Designing a minibinder against a Dyadobacter DinB family protein

The chemical problem at this site on the Dyadobacter DinB family protein is that greasy and polar groups sit side by side. Leucine, isoleucine and valine share the surface with a cluster of histidines, charges of both signs and exposed loop backbone. A binder has to cover some of this while compensating any polar groups it cuts off from water.

The target sequence is: MKLQDVSIEILGQLSEMTEQFSQEEYTRPLDLLSANSVGRHLRHILEFYDLAMRANRTGKLNYDKRERDLSLENDPKQAVAKMKELIVLMRVLNDDMVLKLEASYSADERNDVKITTTFYRELLYNVEHAVHHMAIMAIAVKVDFRHIRLAPNFGIAYSTVKYQQA

The starting design, a helical minibinder of 73 residues, is: QSSSSSSRWRKEILEAFERIKEQIEKGKFSKSQAKEIAEFFEALLRKLVGSDVSDIVKSALKKVLDVIKKRLQ

A model of the two together, with the target as the first chain:
């Protein structure tokens, strides 16, 4: 079982959830989320995945240099389209590779840290990142959008696939 | 502690969990809703035990679950 398969399952769960949102619901500021929307949480997941996938081609990764495309936060159809794109890319990736990760520290001039990582290590990091946002979104759905149905294992698939039941 | 994008999302997640904990303590959620949330968090924690998930985030989830369980008593 590959980390790509875990990511495909996560992106599928997110796509099925997102298809049930109206645009107004997707962008609604929620008290539970400190006035952030479900769309904001999903945009963060998708931007991190997109950067990791682009790094598979370029050999370089910097999560602080994300493209500013708020359509993922503001338009659930654009978010679904992006998730389908990421799933297609995940299905064709078969190999690990070495990446250079650059991280910017603090606001005081960015003493960038450069470390060696791998694509599979960054996929694992993206799974962790996504699972945490999904926990927050699941609570928001259960509280404020009770008509939306989540997959039974929403946000917990990667551990289950490897250690309990396939 | 870094303030890069990778550090910042963990802080945002911890702040969201703290906000959820506060709402539970104020009684915003019905007992039925609190039970559903507790069941979800228990399942999530069980799956995260053997993962590379941050210990800080696991601790925050446990604290929220503890508050929910006290409300259900």
């Amino acid at each position: 079982m590959k980390l790509q398969d875990v990511s495909i399952e996560i992106l599928g769960q997110l796509s099925e959830m997102t298809e049930q949102f109206s645009q107004e619901e997707y962008t609604r500021p929620l008290d539970l989320l400190s006035a952030n929307s479900v769309g904001r949480h999903l945009r963060h997941i998708l931007e991190f995945y997109d950067l990791a996938m682009r790094a598979n081609r370029t050999g370089k990764l910097n999560y602080d240099k994300r493209e500013r495309d708020l359509s993922l936060e503001n338009d659930p159809k654009q978010a679904v389209a992006k998730m389908k794109e990421l799933i297609v890319l995940m299905r064709v990736l078969n190999d690990d590779m070495v990446l250079k990760l650059e991280a910017s520290y603090s606001a005081d001039e960015r003493n960038d840290v450069k470390i060696t990582t791998t694509f599979y290590r960054e996929l694992l990091y993206n799974v962790e990142h996504a699972v945490h946002h999904m926990a927050i979104m699941a609570i928001a759905v259960k509280v404020d959008f009770r008509h939306i149905r989540l997959a039974p294992n929403f946000g917990i698939a990667y551990s289950t696939v490897k250690y309990q039941q396939a | 502690q870094s303030s890069s994008s990778s550090s910042r999302w963990r802080k945002e997640i911890l702040e969201a969990f703290e906000r959820i904990k506060e709402q539970i303590e104020k009684g915003k959620f019905s007992k039925s809703q609190a039970k559903e949330i507790a069941e979800f968090f228990e399942a999530l924690l069980r799956k995260l035990v053997g993962s590379d998930v941050s210990d800080i985030v696991k601790s925050a989830l446990k604290k929220v679950l503890d508050v929910i369980k006290k409300r259900l008593q």

All the structures here are computer models, and all effects on binding are predicted from them rather than measured.

At the start, the binder's first helix puts Trp9 and Ile13 against the target's histidines, and Ala16 and Phe17 against target Ile136. Its second helix lays Phe40 on target Ala138 and Lys142, and Leu44 and Lys47 on target Ile156. Mutations always refer to the binder, and each trial is compared with the baseline, meaning the best design so far.

Trial 1 combines R10N, R19K and K47D, and predicted affinity is about the same. Binder Asp47 hydrogen bonds to the target backbone from Ala157 to Ser159, but Asn10 gives up the arginine's salt bridge to target Glu128, and Lys19 loses a hydrogen bond to target Asp31. Gains and losses may cancel, and none of the three is kept.

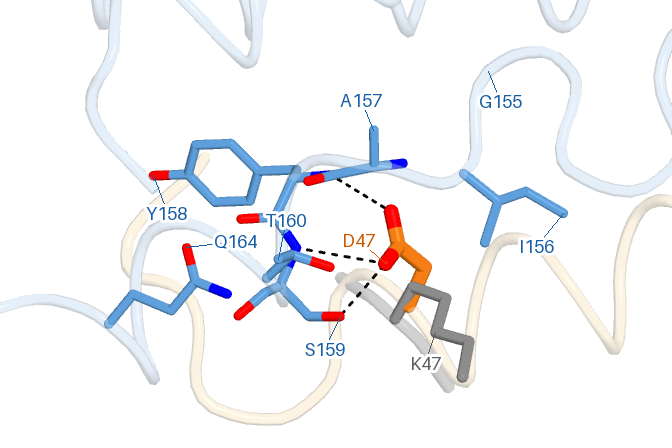
K47D beside target Ile156 to Thr160, with the old side chain gray, the new one orange and target residues blue. Each close-up shows one of several predicted models, with close polar atoms joined by dashes; the text goes by what most predictions agree on, which may be fewer bonds.

Trial 2, S5E, is predicted to be harmless but no help. On the binder's first helix, Glu5 trades serine's hydrogen bonds to target Tyr63, Asp64 and Arg66 for a salt bridge with Arg66 and contact with target Phe48. That looks like an even exchange, and serine stays.

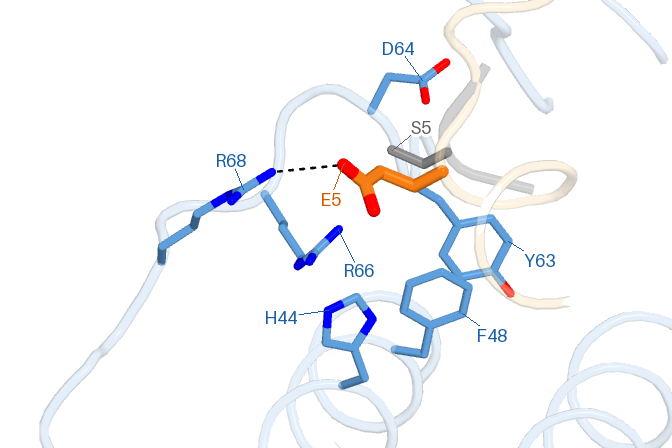
S5E with target Phe48, Tyr63, Asp64 and Arg66.

Trial 3 pairs S2I with V53S and leaves predicted binding essentially unchanged. Both are binder loop positions at the fringe of the interface. Ile2 finds no lasting partner, while Ser53 gains a hydrogen bond to target Glu128, perhaps worth little more than the bonds to water it replaces. The starting design remains the baseline.

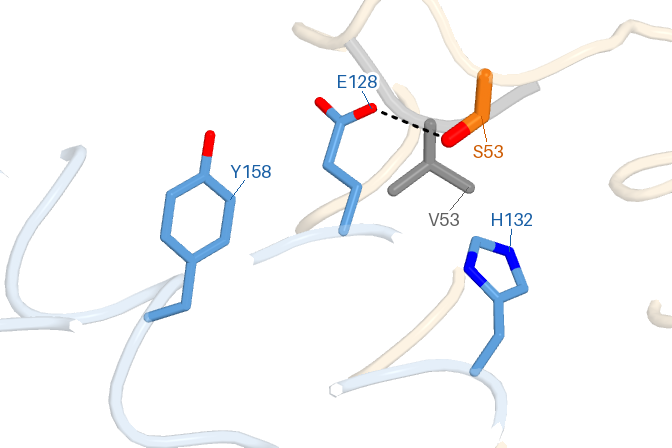
V53S with target Glu128, His132 and Tyr158.

Trial 4 introduces Q33Y, F41D and L44R, and the design is less likely to bind, by the model. No reliable bound arrangement emerges, so there are no new contacts to read. In the baseline, binder Phe41 and Leu44 rest on target Ile139 and Ile156. Putting charges against those isoleucines is a plausible cause, though the three second-helix mutations cannot be separated. All are dropped.

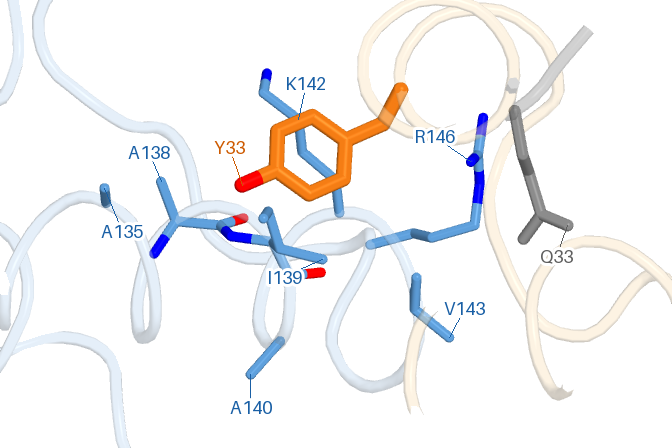
Q33Y near target Lys142, Val143 and Arg146, with the variant laid onto the earlier design's pose.

Trial 5 takes R19K alone, and the design is predicted to bind more tightly. Arg19, on the binder's first helix, lies against target Leu32 and hydrogen bonds to the backbone of target Asp31, whereas the lysine only grazes that loop at Leu32 and Ser34. The contacts do not explain the gain. R19K enters the baseline.

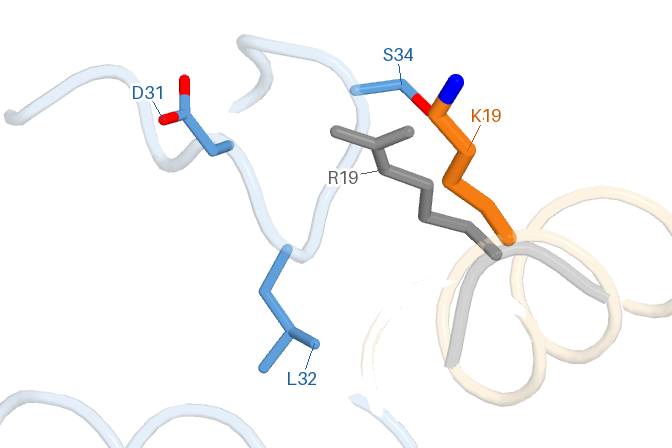
R19K with target Asp31, Leu32 and Ser34.

Trial 6 applies S5E to this new baseline, with no real change in predicted affinity. Binder Glu5 leaves serine's partner, target Asp64, for a hydrogen bond to His44, contact with Phe48 and a salt bridge to Arg66 on the target. Attractive new contacts need not add up to a net gain, and the mutation is set aside.

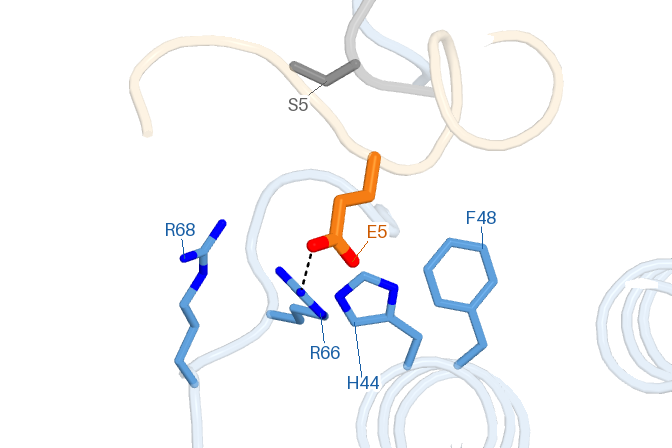
S5E near target His44, Phe48 and Arg66, with the old binder laid onto the new pose.

Trial 7 brings together I20V, I37L and K47D, and predicted affinity is much higher. The binder sits differently on the target. Its smaller Val20 eases away from target Leu32 and Ile139, and its Leu37 reaches target Val143 as well as Lys142. Binder Asp47 keeps the contact with target Ile156 and adds hydrogen bonds to the target's Ala157 backbone and Thr160.

A carboxylate suits backbone NH and hydroxyl groups, but K47D also appears in the neutral first trial, so the gain can only be assigned to the combination, probably through the new seating. All three mutations carry forward.

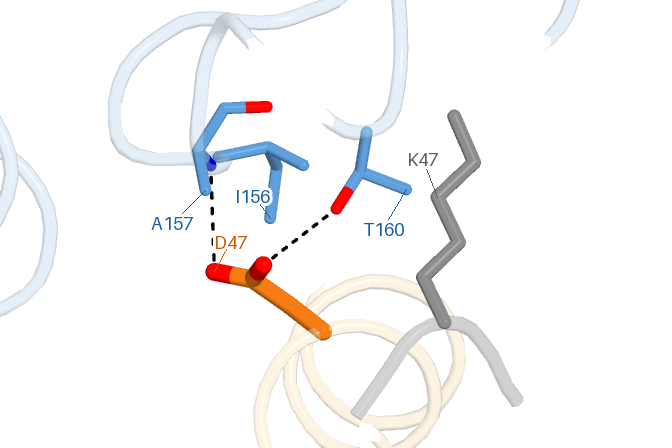
K47D near target Ile156, Ala157 and Thr160, with the old binder laid onto the new pose.

Trial 8, F29E with E36R, is expected to hurt. Phe29 in the binder's loop covers target Val143, which the glutamate hardly reaches. On the second helix, binder Glu36 forms a salt bridge with target Arg146, and arginine turns that into a meeting of positive charges. Lost packing and repulsion could both contribute, and the baseline stands.

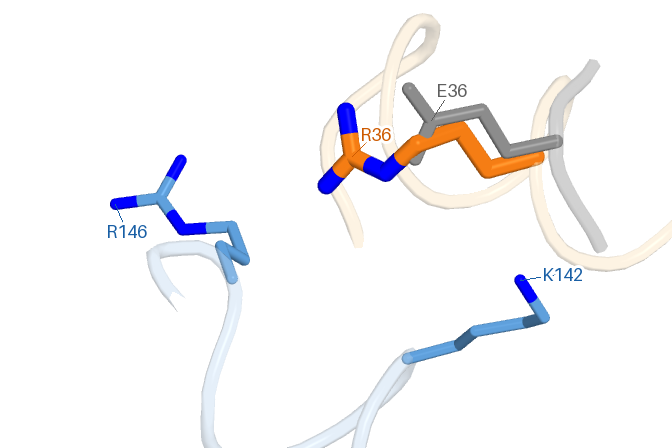
E36R with target Lys142 and Arg146.

Trial 9 is Q1S, and the model finds binding about as likely as before. Neither side chain at the binder's N terminus holds a contact with the target, so there is presumably little to gain or lose. Glutamine stays.

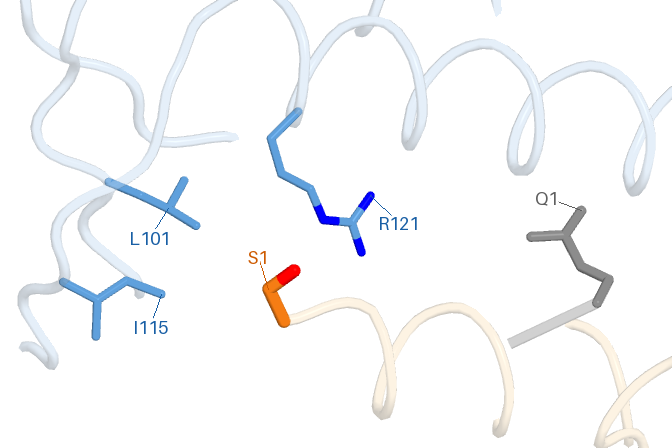
Q1S with target Leu101, Ile115 and Arg121, the old binder laid onto the new pose.

Trial 10 makes I13L and E36T, giving a design predicted to bind more weakly. Binder residue 13 touches target Ile136 either way. Binder Thr36 leans on target Lys142 but cannot keep the salt bridge to Arg146, and binder Gln33 loses its hydrogen bonds to the target backbone at Lys142 and Val143. As in trial 8, removing Glu36 is a suspect, but it is not isolated. Neither mutation is kept.

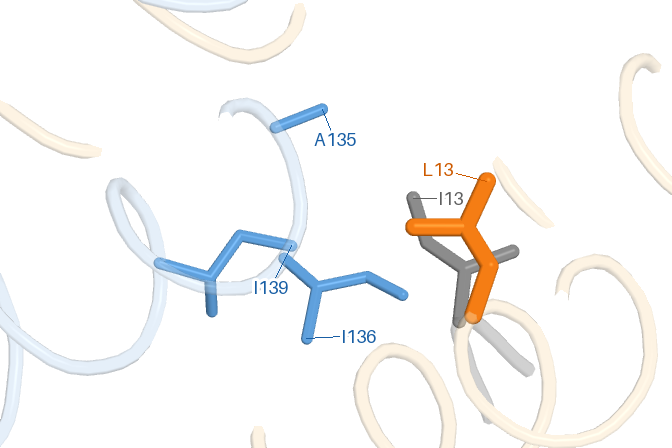
I13L with target Ala135, Ile136 and Ile139.

Trial 11 is W9Q, and predicted affinity is far lower. In the baseline, binder Trp9 lies against target His132 and Ile136 and hydrogen bonds to the His132 backbone. Glutamine instead contacts target Tyr125 and His129, the binder shifts, and its first helix loses contacts with the target loop around Leu32. The broad indole seems to hold that helix in place, and extra hydrogen bonds from binder Asp47 do not make up for it. Tryptophan stays.

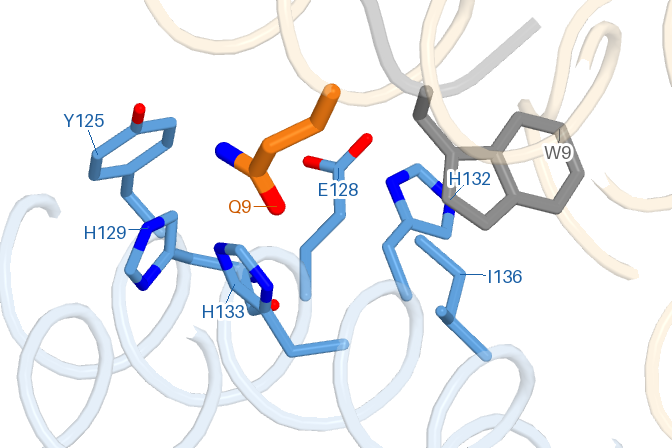
W9Q with target Tyr125, His129, His132 and Ile136.

Trial 12 combines V20I, S32T and L44F and is predicted to be very harmful. Binder Ile20 presses on target Leu32 and Val143, which valine only brushes, while Thr32 has no stable partner. Binder Phe44 meets target Ala135 in place of Ile156. Elsewhere, binder Phe17 comes off target Ile139, and Gln33 loses its bonds to the target backbone. Added bulk may spoil the fit of both helices, though no single mutation can be blamed. The set is discarded.

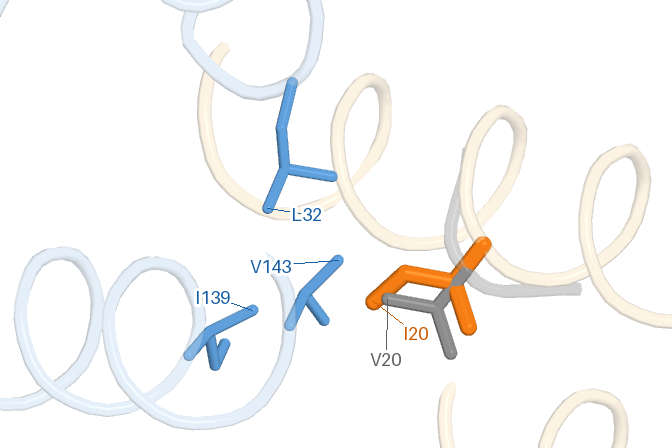
V20I with target Leu32, Ile139 and Val143.

Trial 13, F40V, makes the design much less likely to bind, by the model. Binder Phe40 spans target Ala135, Ala138, Ile139, Lys142 and Ile156, bridging a helix and a loop. Valine is probably too short for that job, and the variant has no dependable modelled placement. The phenylalanine is retained.

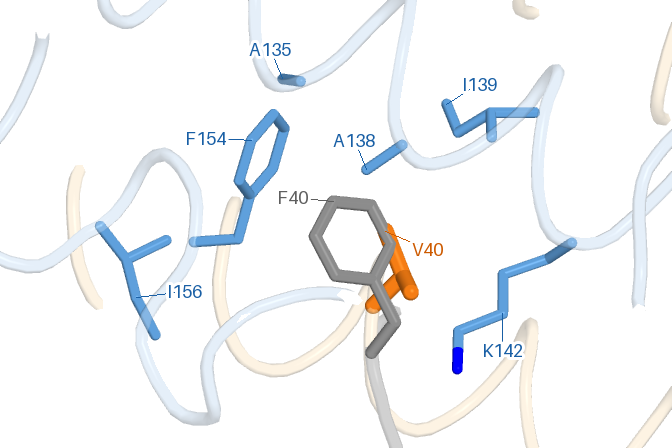
F40V with target Ala135, Ala138, Ile139, Lys142 and Ile156.

Trial 14 substitutes L37M, and predicted affinity is lower. Binder Met37 keeps leucine's contact with target Lys142 but loses Val143, and binder Gln33 again lets go of the backbone of those residues. Both side chains are hydrophobic, so leucine's branched shape is the likely advantage, and it stays.

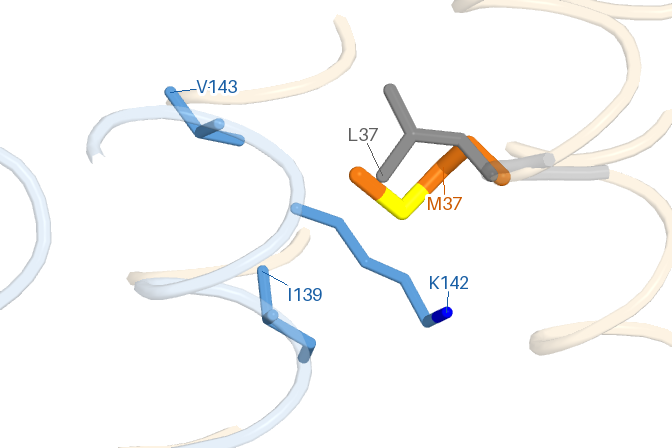
L37M with target Ile139, Lys142 and Val143.

Trial 15 joins S5E to Q23R, and the pair is predicted to be helpful. Binder Glu5 replaces serine's hydrogen bond to target Tyr125 with one to His129, and rests on target Phe48. Farther along the first helix, where glutamine only skims target Val143, binder Arg23 lies across it and forms a salt bridge with target Asp144. Arginine's long stem and charged tip suit those neighbours. The earlier neutral S5E results hint that Arg23 matters more, but Glu5 now has different partners, so credit stays with the pair. Both join the baseline.

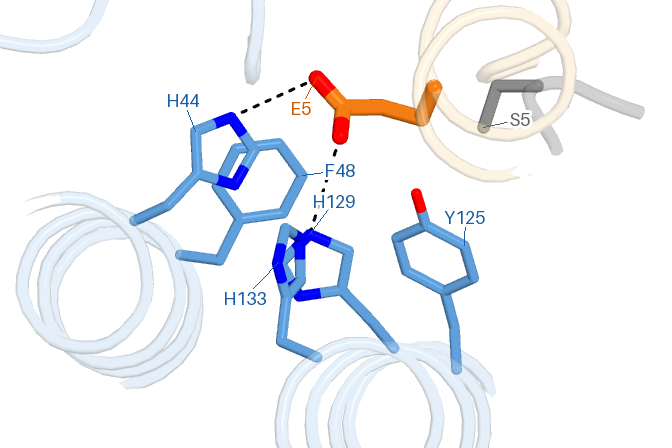
S5E with target Phe48, Tyr125 and His129.

Trial 16 changes the same positions with E5L and R23E, and the design is predicted to bind more weakly. Binder Leu5 touches target Tyr125 and His129, but its side chain cannot hydrogen bond. Binder Glu23 loses the salt bridge and sits near another negative charge, target Asp31. Either change could account for the drop, and both are rejected.

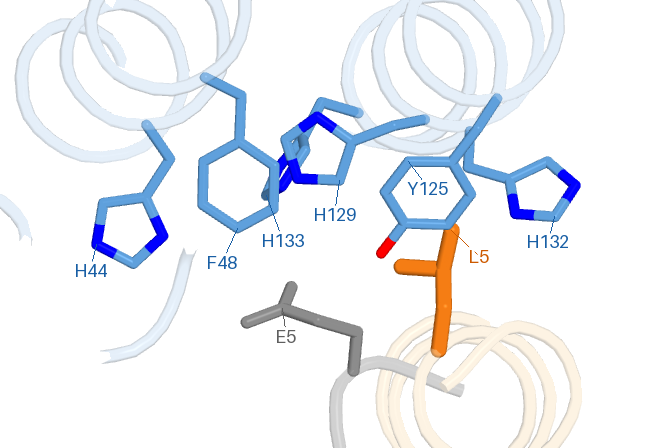
E5L with target Phe48, Tyr125 and His129.

Trial 17, F40M, is expected to hurt badly. Binder Met40 still reaches target Ala138, Ile139 and Lys142, but misses Ala135 and Ile156. Binder Ala43 and Leu44 also leave Ile156, and Asp47 loses its bond to the backbone of target Ala157. Together with F40V, this suggests that hydrophobicity alone is insufficient and that the ring's breadth seats the second helix against the target loop. Phe40 stays.

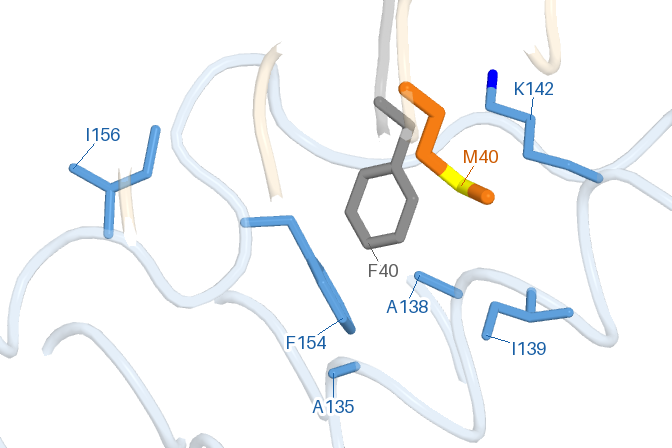
F40M with target Ala135, Ala138, Ile139, Lys142 and Ile156.

The best design is the one from trial 15, carrying S5E, R19K, I20V, Q23R, I37L and K47D. It is predicted to bind far more tightly than the start, and its interface is modelled with confidence.

Its sequence is: QSSSESSRWRKEILEAFEKVKERIEKGKFSKSQAKELAEFFEALLRDLVGSDVSDIVKSALKKVLDVIKKRLQ

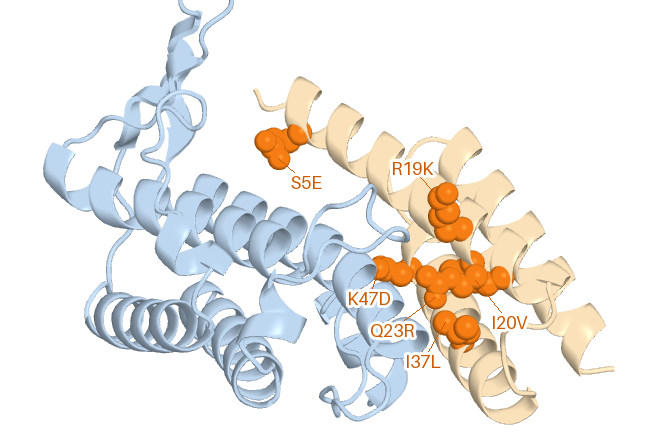
The whole final complex, with the target pale blue, the binder pale orange and side chains that differ from the start as orange spheres.

For this target, the predictions favor two aromatic anchors on the binder: Trp9 against target His132 and Ile136, and Phe40 between the target's Ala135 to Lys142 stretch and Ile156. Around them they favor closely fitted hydrophobic side chains, with binder Leu37 and Phe29 on target Val143, Phe17 and Phe41 on target Ile139, and Leu44 on target Ile156. Lysine is preferred to arginine at binder position 19, for unclear reasons.

At the edges, the favored design matches polar groups, placing binder Asp47 at target Ala157 and Thr160, Arg23 at target Asp144, Glu5 at target His129, and Gln33 at the target backbone of Lys142 and Val143. Support for those three charged residues, as for the small Val20, comes from combined mutations. Binder Glu36 also seems worth keeping, although its salt bridge is not among the final design's contacts. The predictions argue against shrinking either anchor or using methionine at position 37 and, less certainly, against charging the hydrophobic face, adding bulk at positions 20 and 44, or placing like charges beside target Arg146 and Asp31.